Substitutions in a nanobody designed against a RelE/ParE family toxin

The surface covered by this nanobody took in the target's C-terminal tail, the helices beside it and a few neighboring strands. The target was a RelE/ParE family toxin of a type II toxin-antitoxin system from Alphaproteobacteria.

Target sequence: MALPLVSSFSYYGESDAGAIKSDVKNTYDAGTSRLKARTLSRLKILAGLPRSQWHEGYFKKLSGACEGLWEIRFEADNVQQRPLGFHISDSEFVILYWAREKGDKFVPKKACEIALRRKAQVLNNGNLKHALWLALE

Starting nanobody: QVQLVETGGGLVQAGGSLRLSCATSGFTFSENPMGWYRQAPGKERELVASITSRGRARYADSVKGRFTISRDNAKNTISLEMNSLKPDDTAVYYCNIIEDFFGRAKNWGQGTQVTVSS

In silico complex, binder last:
């Protein structure tokens, strides 16, 4: 049985009177044009492939203290970018926290703890995730 | 210069339906993703439905199953069919080009008021 394509991405954020507060959005907005372009390119590639074909250089399942999470992988701004998230359904991936990696360790060190807490929150409250409006074509 | 003209709003009772329309000009409509946004008093404008240039639609959770976005590339228009309306849907509705990843947009029209009475 083939899994459906991931057709949508979402991100963690707290909504207050329609305003979304999100460090995921803030990290993206603070990035250079290159970071923004590589983020979009990586997400479009992942959305264009069945999950069985997601290459580990692009997307990796985490283990140990980070069990339950996946990382999206790319280089930008001279840093290994590691947005962390999970599949909330067969077709939707939620970015929970934008980590970076240095010396094979996450920065900040508590990145997985933060992401796992947010995973639990999103599963209990759908108002804590918001659509990324990726032009998937 | 981008122009966006929203029509079709009005007063409707809860459970009712409305169809909004958006006439556009000043850009290459068929190449751009489009969206419907709404703004209730005291709140930020929010994207509630989007449609890609190829016609793939996406909806905010609050309207999924009740609203349908569509586009007509030959006429440079988009529409929003709104069913099972609730008082919480009361807002000024705007169409626009979706400019980025987080659903932000530029160049707003006047919008069209939708008021849903209980």
């Amino acid at each position: 049985m083939a899994l459906p394509l991931v057709s949508s991405f979402s991100y963690y954020g707290e909504s207050d009177a329609g305003a979304i507060k999100s460090d995921v959005k803030n990290t993206y907005d603070a990035g250079t044009s290159r970071l923004k372009a590589r983020t979009l390119s990586r997400l479009k590639i992942l959305a264009g492939l069945p999950r069985s074909q997601w290459h580990e250089g692009y997307f990796k399942k985490l283990s140990g203290a980070c069990e339950g999470l996946w990382e999206i992988r790319f280089e930008a701004d001279n840093v290994q970018q590691r947005p962390l998230g999970f599949h909330i359904s067969d077709s939707e991936f939620v970015i929970l926290y934008w980590a970076r990696e240095k010396g094979d360790k996450f920065v900040p060190k508590k990145a997985c703890e933060i992401a796992l807490r947010r995973k639990a929150q999103v599963l209990n409250n759908g108002n804590l995730k918001h659509a990324l409006w990726l032009a998937l074509e | 210069q981008v122009q966006l003209v929203e029509t079709g709003g009005g007063l409707v009772q809860a459970g009712g339906s409305l169809r909004l329309s958006c006439a556009t000009s000043g850009f290459t409509f068929s190449e751009n993703p489009m969206g419907w946004y709404r703004q209730a008093p005291g709140k930020e404008r929010e994207l509630v439905a989007s449609i890609t240039s190829r016609g793939r639609a996406r909806y905010a959770d609050s309207v999924k199953g009740r609203f349908t976005i569509s586009r007509d590339n030959a006429k440079n228009t988009i529409s929003l069919e709104m069913n099972s309306l609730k008082p919480d849907d009361t807002a000024v509705y705007y169409c626009n080009i979706i400019e980025d990843f987080f659903g932000r947009a530029k160049n707003w029209g006047q919008g069209t008021q939708v008021t849903v009475s209980s």

All structures and binding outcomes here were computed, and none was measured. Numbering runs sequentially along each chain, without an antibody scheme, and substitutions are always in the binder. Each variant was built on and compared with the template, the leading design at that point.

1. In the presence of S to D at position 50, predicted binding was diminished. S50, in CDR2, had rested against target W133, and the variant could not be placed reliably on the target. A charge beside that large aromatic ring may have been costly. The template was kept.

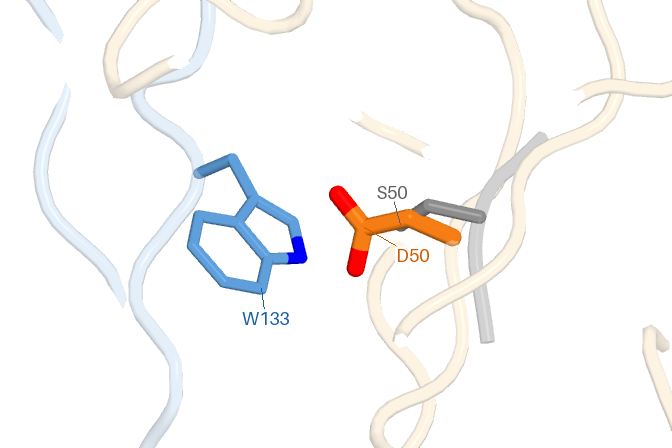
S to D at position 50 near target W133, with the old side chain gray, the new one orange and target residues blue, as in all close-ups. Throughout, dashed lines are the polar contacts of just the one model drawn; the description keeps to bonds found in a majority of the models.

2. Following Y to W at position 59 and D to N at position 100, the binder was predicted to bind far less tightly. Y59 (CDR2) and D100 (CDR3) had only grazed target W133, which hardly explained why the variant lacked a dependable docking position. Neither substitution could be blamed separately, and both were dropped.

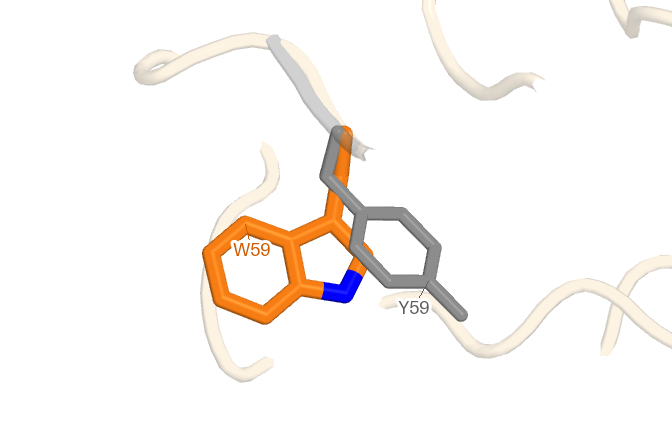
Y to W at position 59, laid onto the earlier design's pose, with no target residue close enough to draw.

3. When F to M at position 101 was applied, predicted binding strengthened greatly. In CDR3, F101 had lain against target Y28, T39, L40, L43, L132 and L134. M101 gave up T39 and L43 but kept the rest, along with a backbone-to-backbone hydrogen bond to target W133, while binder T52 gained a hydrogen bond to target E137. Flexible methionine may have fitted this greasy pocket more comfortably than a rigid ring. This variant became the template.

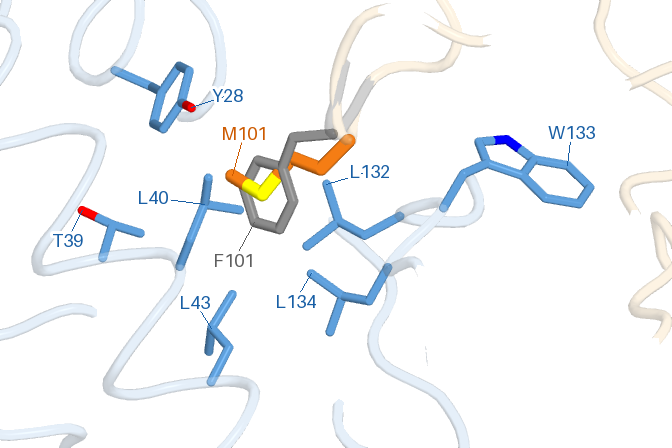
F to M at position 101 among target Y28, T39, L40, L43 and L132 to L134.

4. In the presence of S to D at position 50, now on the M101 template, predicted binding was diminished again. D50 kept serine's contact with target W133 and added a hydrogen bond to it, and binder P33 and I98 also met the ring. However, binder L47 left W133, T52 left target A135, and D61 lost its salt bridge to target K129. The new bond apparently did not repay those losses, and S50 stayed.

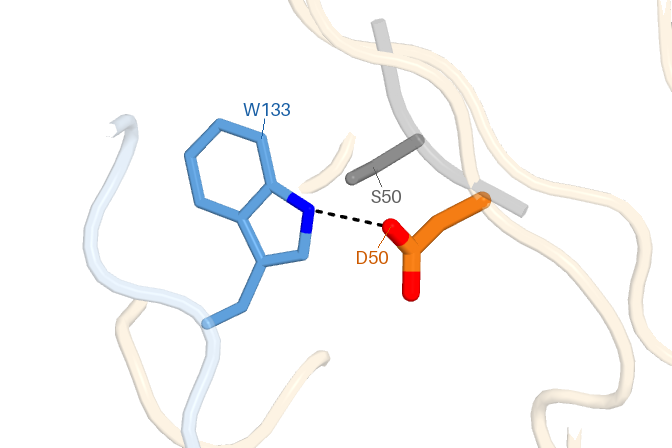
S to D at position 50 beside target W133.

5. Following R to K at position 54, the binder was predicted to bind about as tightly as the template. Both positively charged side chains lay against target E137 from CDR2, suggesting that either suited the acidic end of the tail. Binder M101 lost touch with target L40 at little apparent cost. R54 was retained.

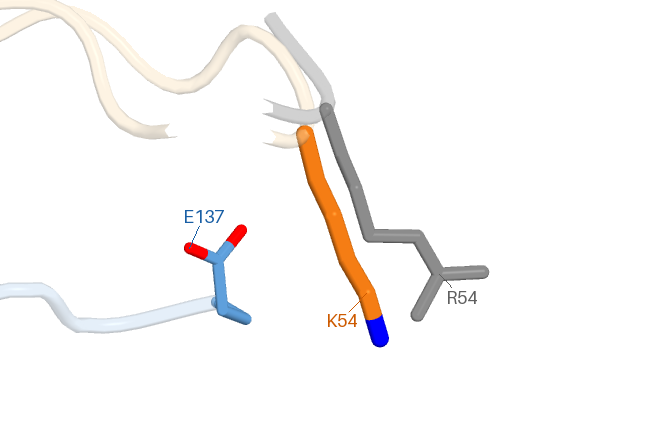
R to K at position 54 beside target E137.

6. When R to Y at position 56 was applied, predicted binding remained much the same. R56, in CDR2, had brushed target S7, L136 and E137, and tyrosine brushed only L136. Such marginal contacts probably contributed little, and the template stood.

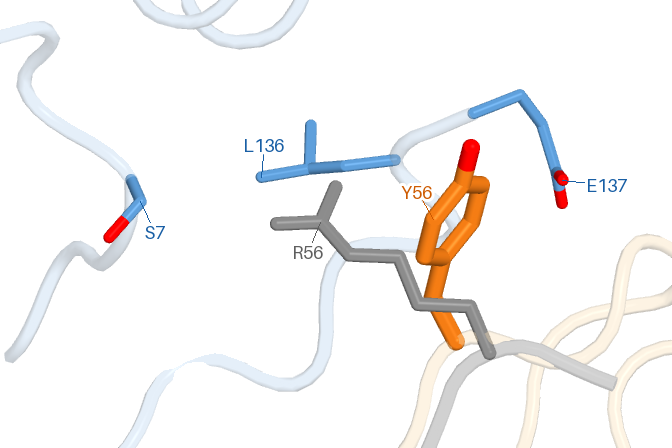
R to Y at position 56 near target S7, L136 and E137.

7. In the presence of G to R at position 55, predicted binding was essentially unaffected. The CDR2 glycine had skimmed target E137, but arginine found no lasting partner, and binder T52 slipped off E137. A positive charge near an acidic residue was not enough to produce a salt bridge. G55 stayed.

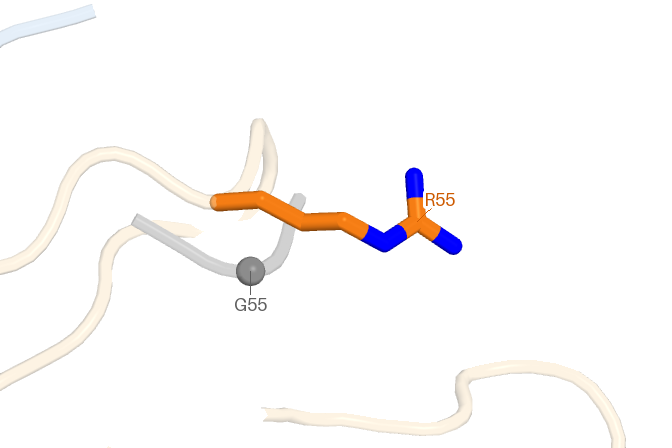
G to R at position 55, with no target residue close enough to draw.

8. Following R to S at position 58 and R to F at position 104, the binder was predicted to bind far less tightly. R58 (CDR2) had hydrogen-bonded to the backbone of target S7 and leaned on S8 and W133, while R104 (CDR3) had formed a salt bridge with target D29. The variant had no trustworthy placement. Serine lacks arginine's reach and phenylalanine its charge, so either loss could have mattered. Both arginines were kept.

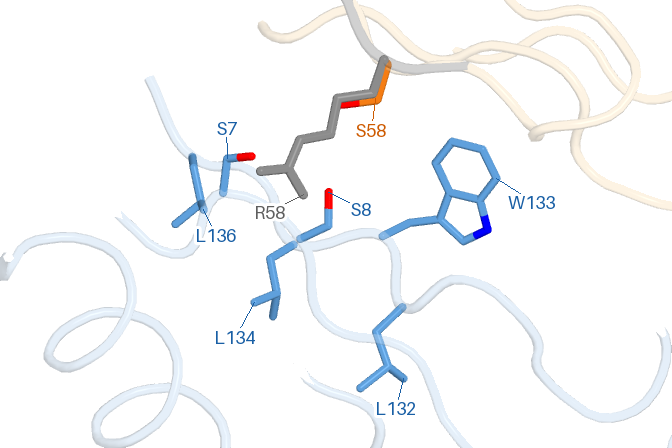
R to S at position 58, laid onto the earlier design's pose, near target S7, S8, L132 to L134 and L136.

9. When P to L at position 33 was applied, predicted binding strengthened greatly. P33, in CDR1, had made no stable contact, whereas leucine reached target A135. Binder R56 also gained a hydrogen bond to the backbone of target E137, and R58 one to target S10. The longer nonpolar side chain probably helped seat the tail against the binder. This variant became the template.

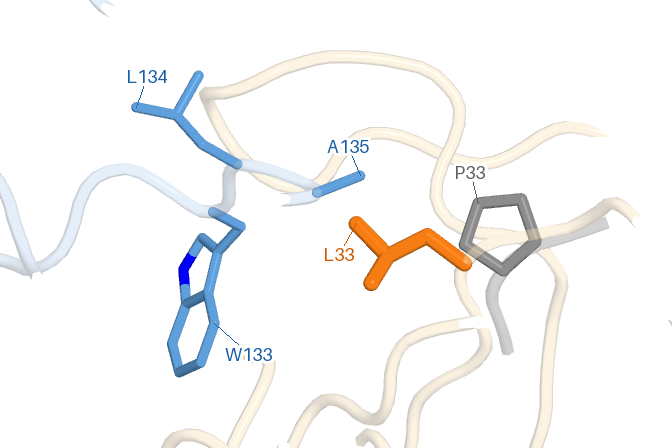
P to L at position 33 near target W133, L134 and A135.

10. In the presence of R to I at position 58 and I to E at position 98, predicted binding was sharply diminished. R58 had lain against target S8, A131 and W133, hydrogen-bonded to S10 and the backbones of F9 and L132, and formed a salt bridge with E92. I98, in CDR3, had only grazed target W133. The variant could not be docked convincingly. Isoleucine cannot supply those polar bonds, a plausible cause, though the new charge at 98 may have contributed. Both were discarded.

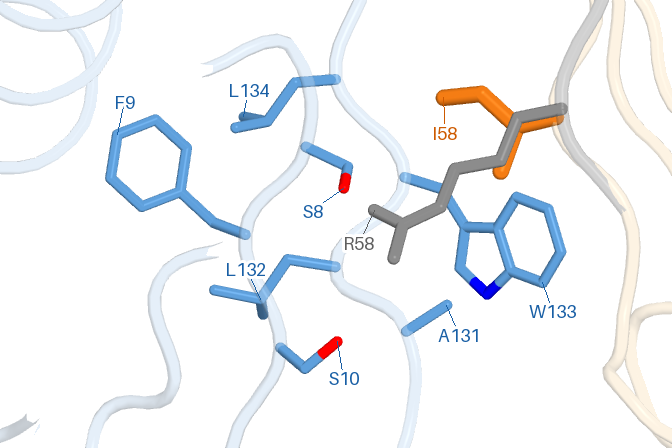
R to I at position 58, laid onto the earlier design's pose, near target S8 to S10 and A131 to L134.

11. Following L to M at position 33 and F to I at position 102, the binder was predicted to bind far less tightly. L33 had touched target A135, and F102, in CDR3, had nestled among target Y11, K25, Y28 and L132. No reliable complex emerged. Isoleucine may have filled that partly aromatic site poorly, but its effect could not be separated from methionine's. The template was kept.

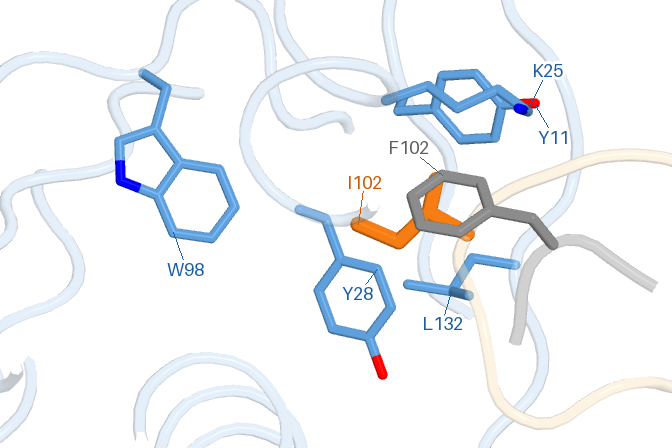
F to I at position 102 near target Y11, K25, Y28, W98 and L132.

12. When E to S at position 31 was applied, predicted binding was about unchanged. Neither side chain made lasting contact with the target from CDR1, so the charge there seemed unimportant. E31 stayed.

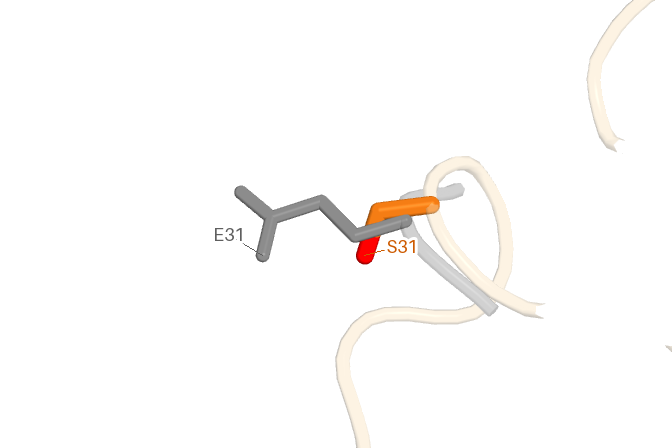
E to S at position 31, with no target residue close enough to draw.

13. In the presence of R to L at position 56 and Y to D at position 59, predicted binding was essentially unaffected. R56 had rested on target E137 and hydrogen-bonded to its backbone, while leucine lay against target L136 instead, perhaps an even trade. Position 59 skimmed target W133 both before and after. Neither substitution was adopted here.

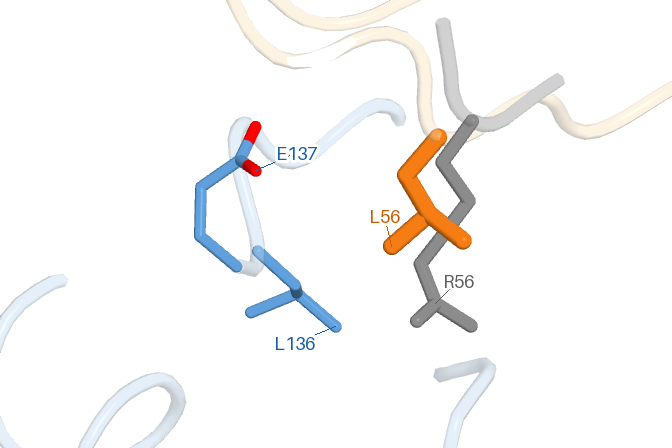
R to L at position 56 near target L136 and E137.

14. Following N to K at position 32 and Y to D at position 59, the binder was predicted to bind more tightly. Position 32, in CDR1, had no stable target contact in either form, and D59 only brushed target W133, as tyrosine had. The contacts did not explain the gain, and neither substitution was tried alone. Both entered the template.

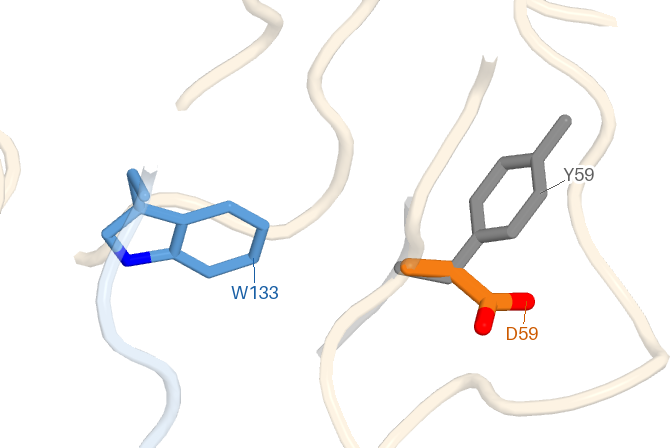
Y to D at position 59 near target W133.

15. When D to Q at position 100 and R to Q at position 104 were applied, predicted binding weakened greatly. D100 had only grazed target W133. R104 had paired with target D29, despite sitting near the like charge of target K25. The variant's placement was unreliable. Losing the salt bridge was a plausible cause, but the substitution at 100 could have mattered too. Both were dropped.

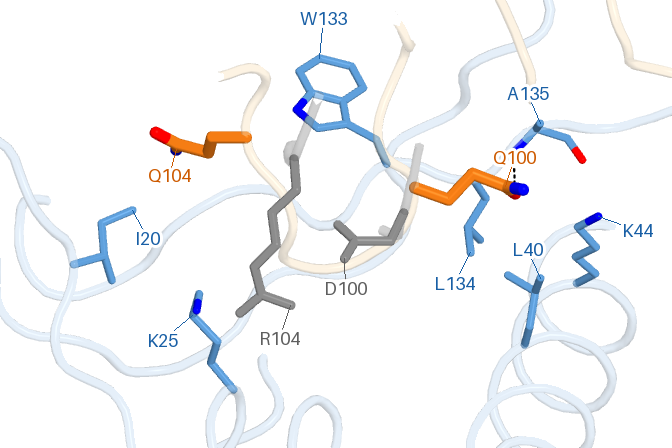
D to Q at position 100 and R to Q at position 104, with target residues including K25, L40 and W133 to A135.

16. In the presence of L to K at position 33 and T to N at position 52, predicted binding was sharply diminished. K33 kept leucine's contact with target A135 but lost L134. N52, in CDR2, exchanged threonine's contact with A135 for a hydrogen bond to the backbone of target L136. In the framework, K43 and E44 let go of target A17, E44 traded target A19 for a hydrogen bond to S15, and D61 neared the like charge of target E92. Binder M101 gained target L43. Either polar replacement may have unsettled the nonpolar stretch of the tail, and the template stood.

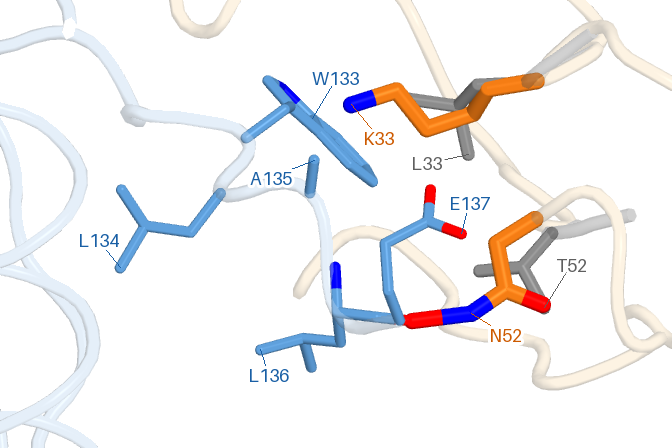
T to N at position 52 and L to K at position 33 near target W133 to E137, with the old binder laid onto the new pose.

17. Following T to L at position 52, the binder was predicted to bind far less tightly. Leucine kept the contact with target A135 and added L136, and binder R104 was no longer near target K25. These seemingly helpful changes did not explain the loss, though the site may have had little room beyond threonine. T52 stayed.

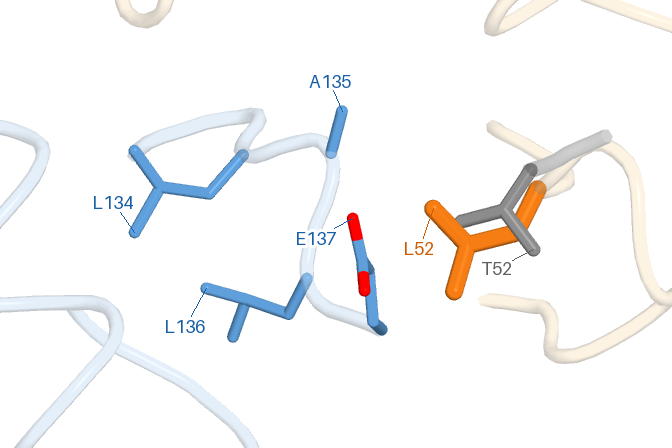
T to L at position 52 near target L134 to E137.

18. When L to G at position 33 and R to D at position 58 were applied, predicted binding weakened greatly. G33 formed a backbone-to-backbone hydrogen bond with target L136 but lost leucine's contacts with L134 and A135. D58 merely brushed target W133, forfeiting arginine's hydrogen bonds and its salt bridge to target E92. Binder I98 gained target L136 and M101 gained T39 and L43, while binder K43 and E44 left target A17 and R56 left E137. Either substitution could have removed important support, and neither was kept.

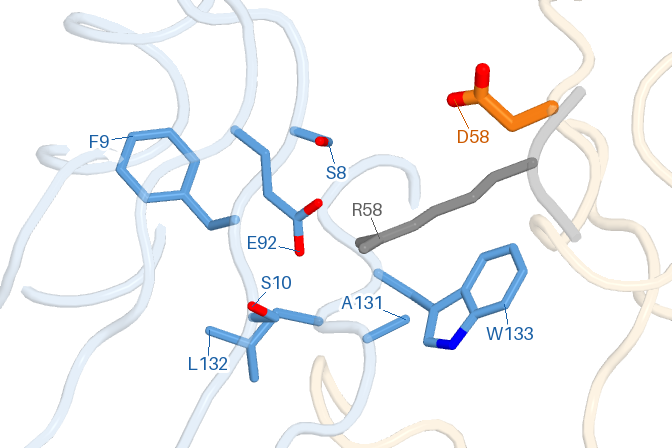
R to D at position 58 near target S8 to S10, E92 and A131 to W133.

The best design overall was variant 14, predicted to bind far better than the start, with a confidently modeled interface. It carried N to K at position 32, P to L at position 33, Y to D at position 59 and F to M at position 101.

Final nanobody: QVQLVETGGGLVQAGGSLRLSCATSGFTFSEKLMGWYRQAPGKERELVASITSRGRARDADSVKGRFTISRDNAKNTISLEMNSLKPDDTAVYYCNIIEDMFGRAKNWGQGTQVTVSS

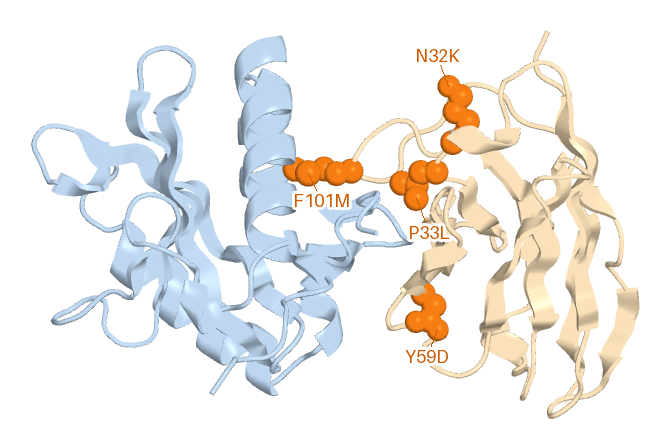
The whole final complex, with the target pale blue, the binder pale orange and the side chains that differ from the start as orange spheres.

The predictions favored a binder that held the target's tail and the pocket beside it with nonpolar side chains. The clearest preferences were methionine at 101, among target Y28, L40, L132 and L134, and leucine at 33, against target L134 and A135. Small, uncharged S50 suited target W133, as did T52 at A135. Aromatic F102 lay by target Y11 and Y28, R58 bridged the tail to target S8, F9, S10 and E92, and R104 paired with target D29. These three looked worth keeping, although each was only ever changed alongside another position. Framework E44, L47 and D61 contacted target A17 to A19, W133 and K129 respectively, but were never varied.

Binder positions 31, 54, 55 and 56 tolerated the substitutions tried, and K32 and D59 were favored as a pair. The predictions argued against aspartate at 50, leucine at 52 and combinations that removed L33, R58, D100, F102 or R104. They also warned against judging a substitution by added contacts alone, since fit appeared to matter more.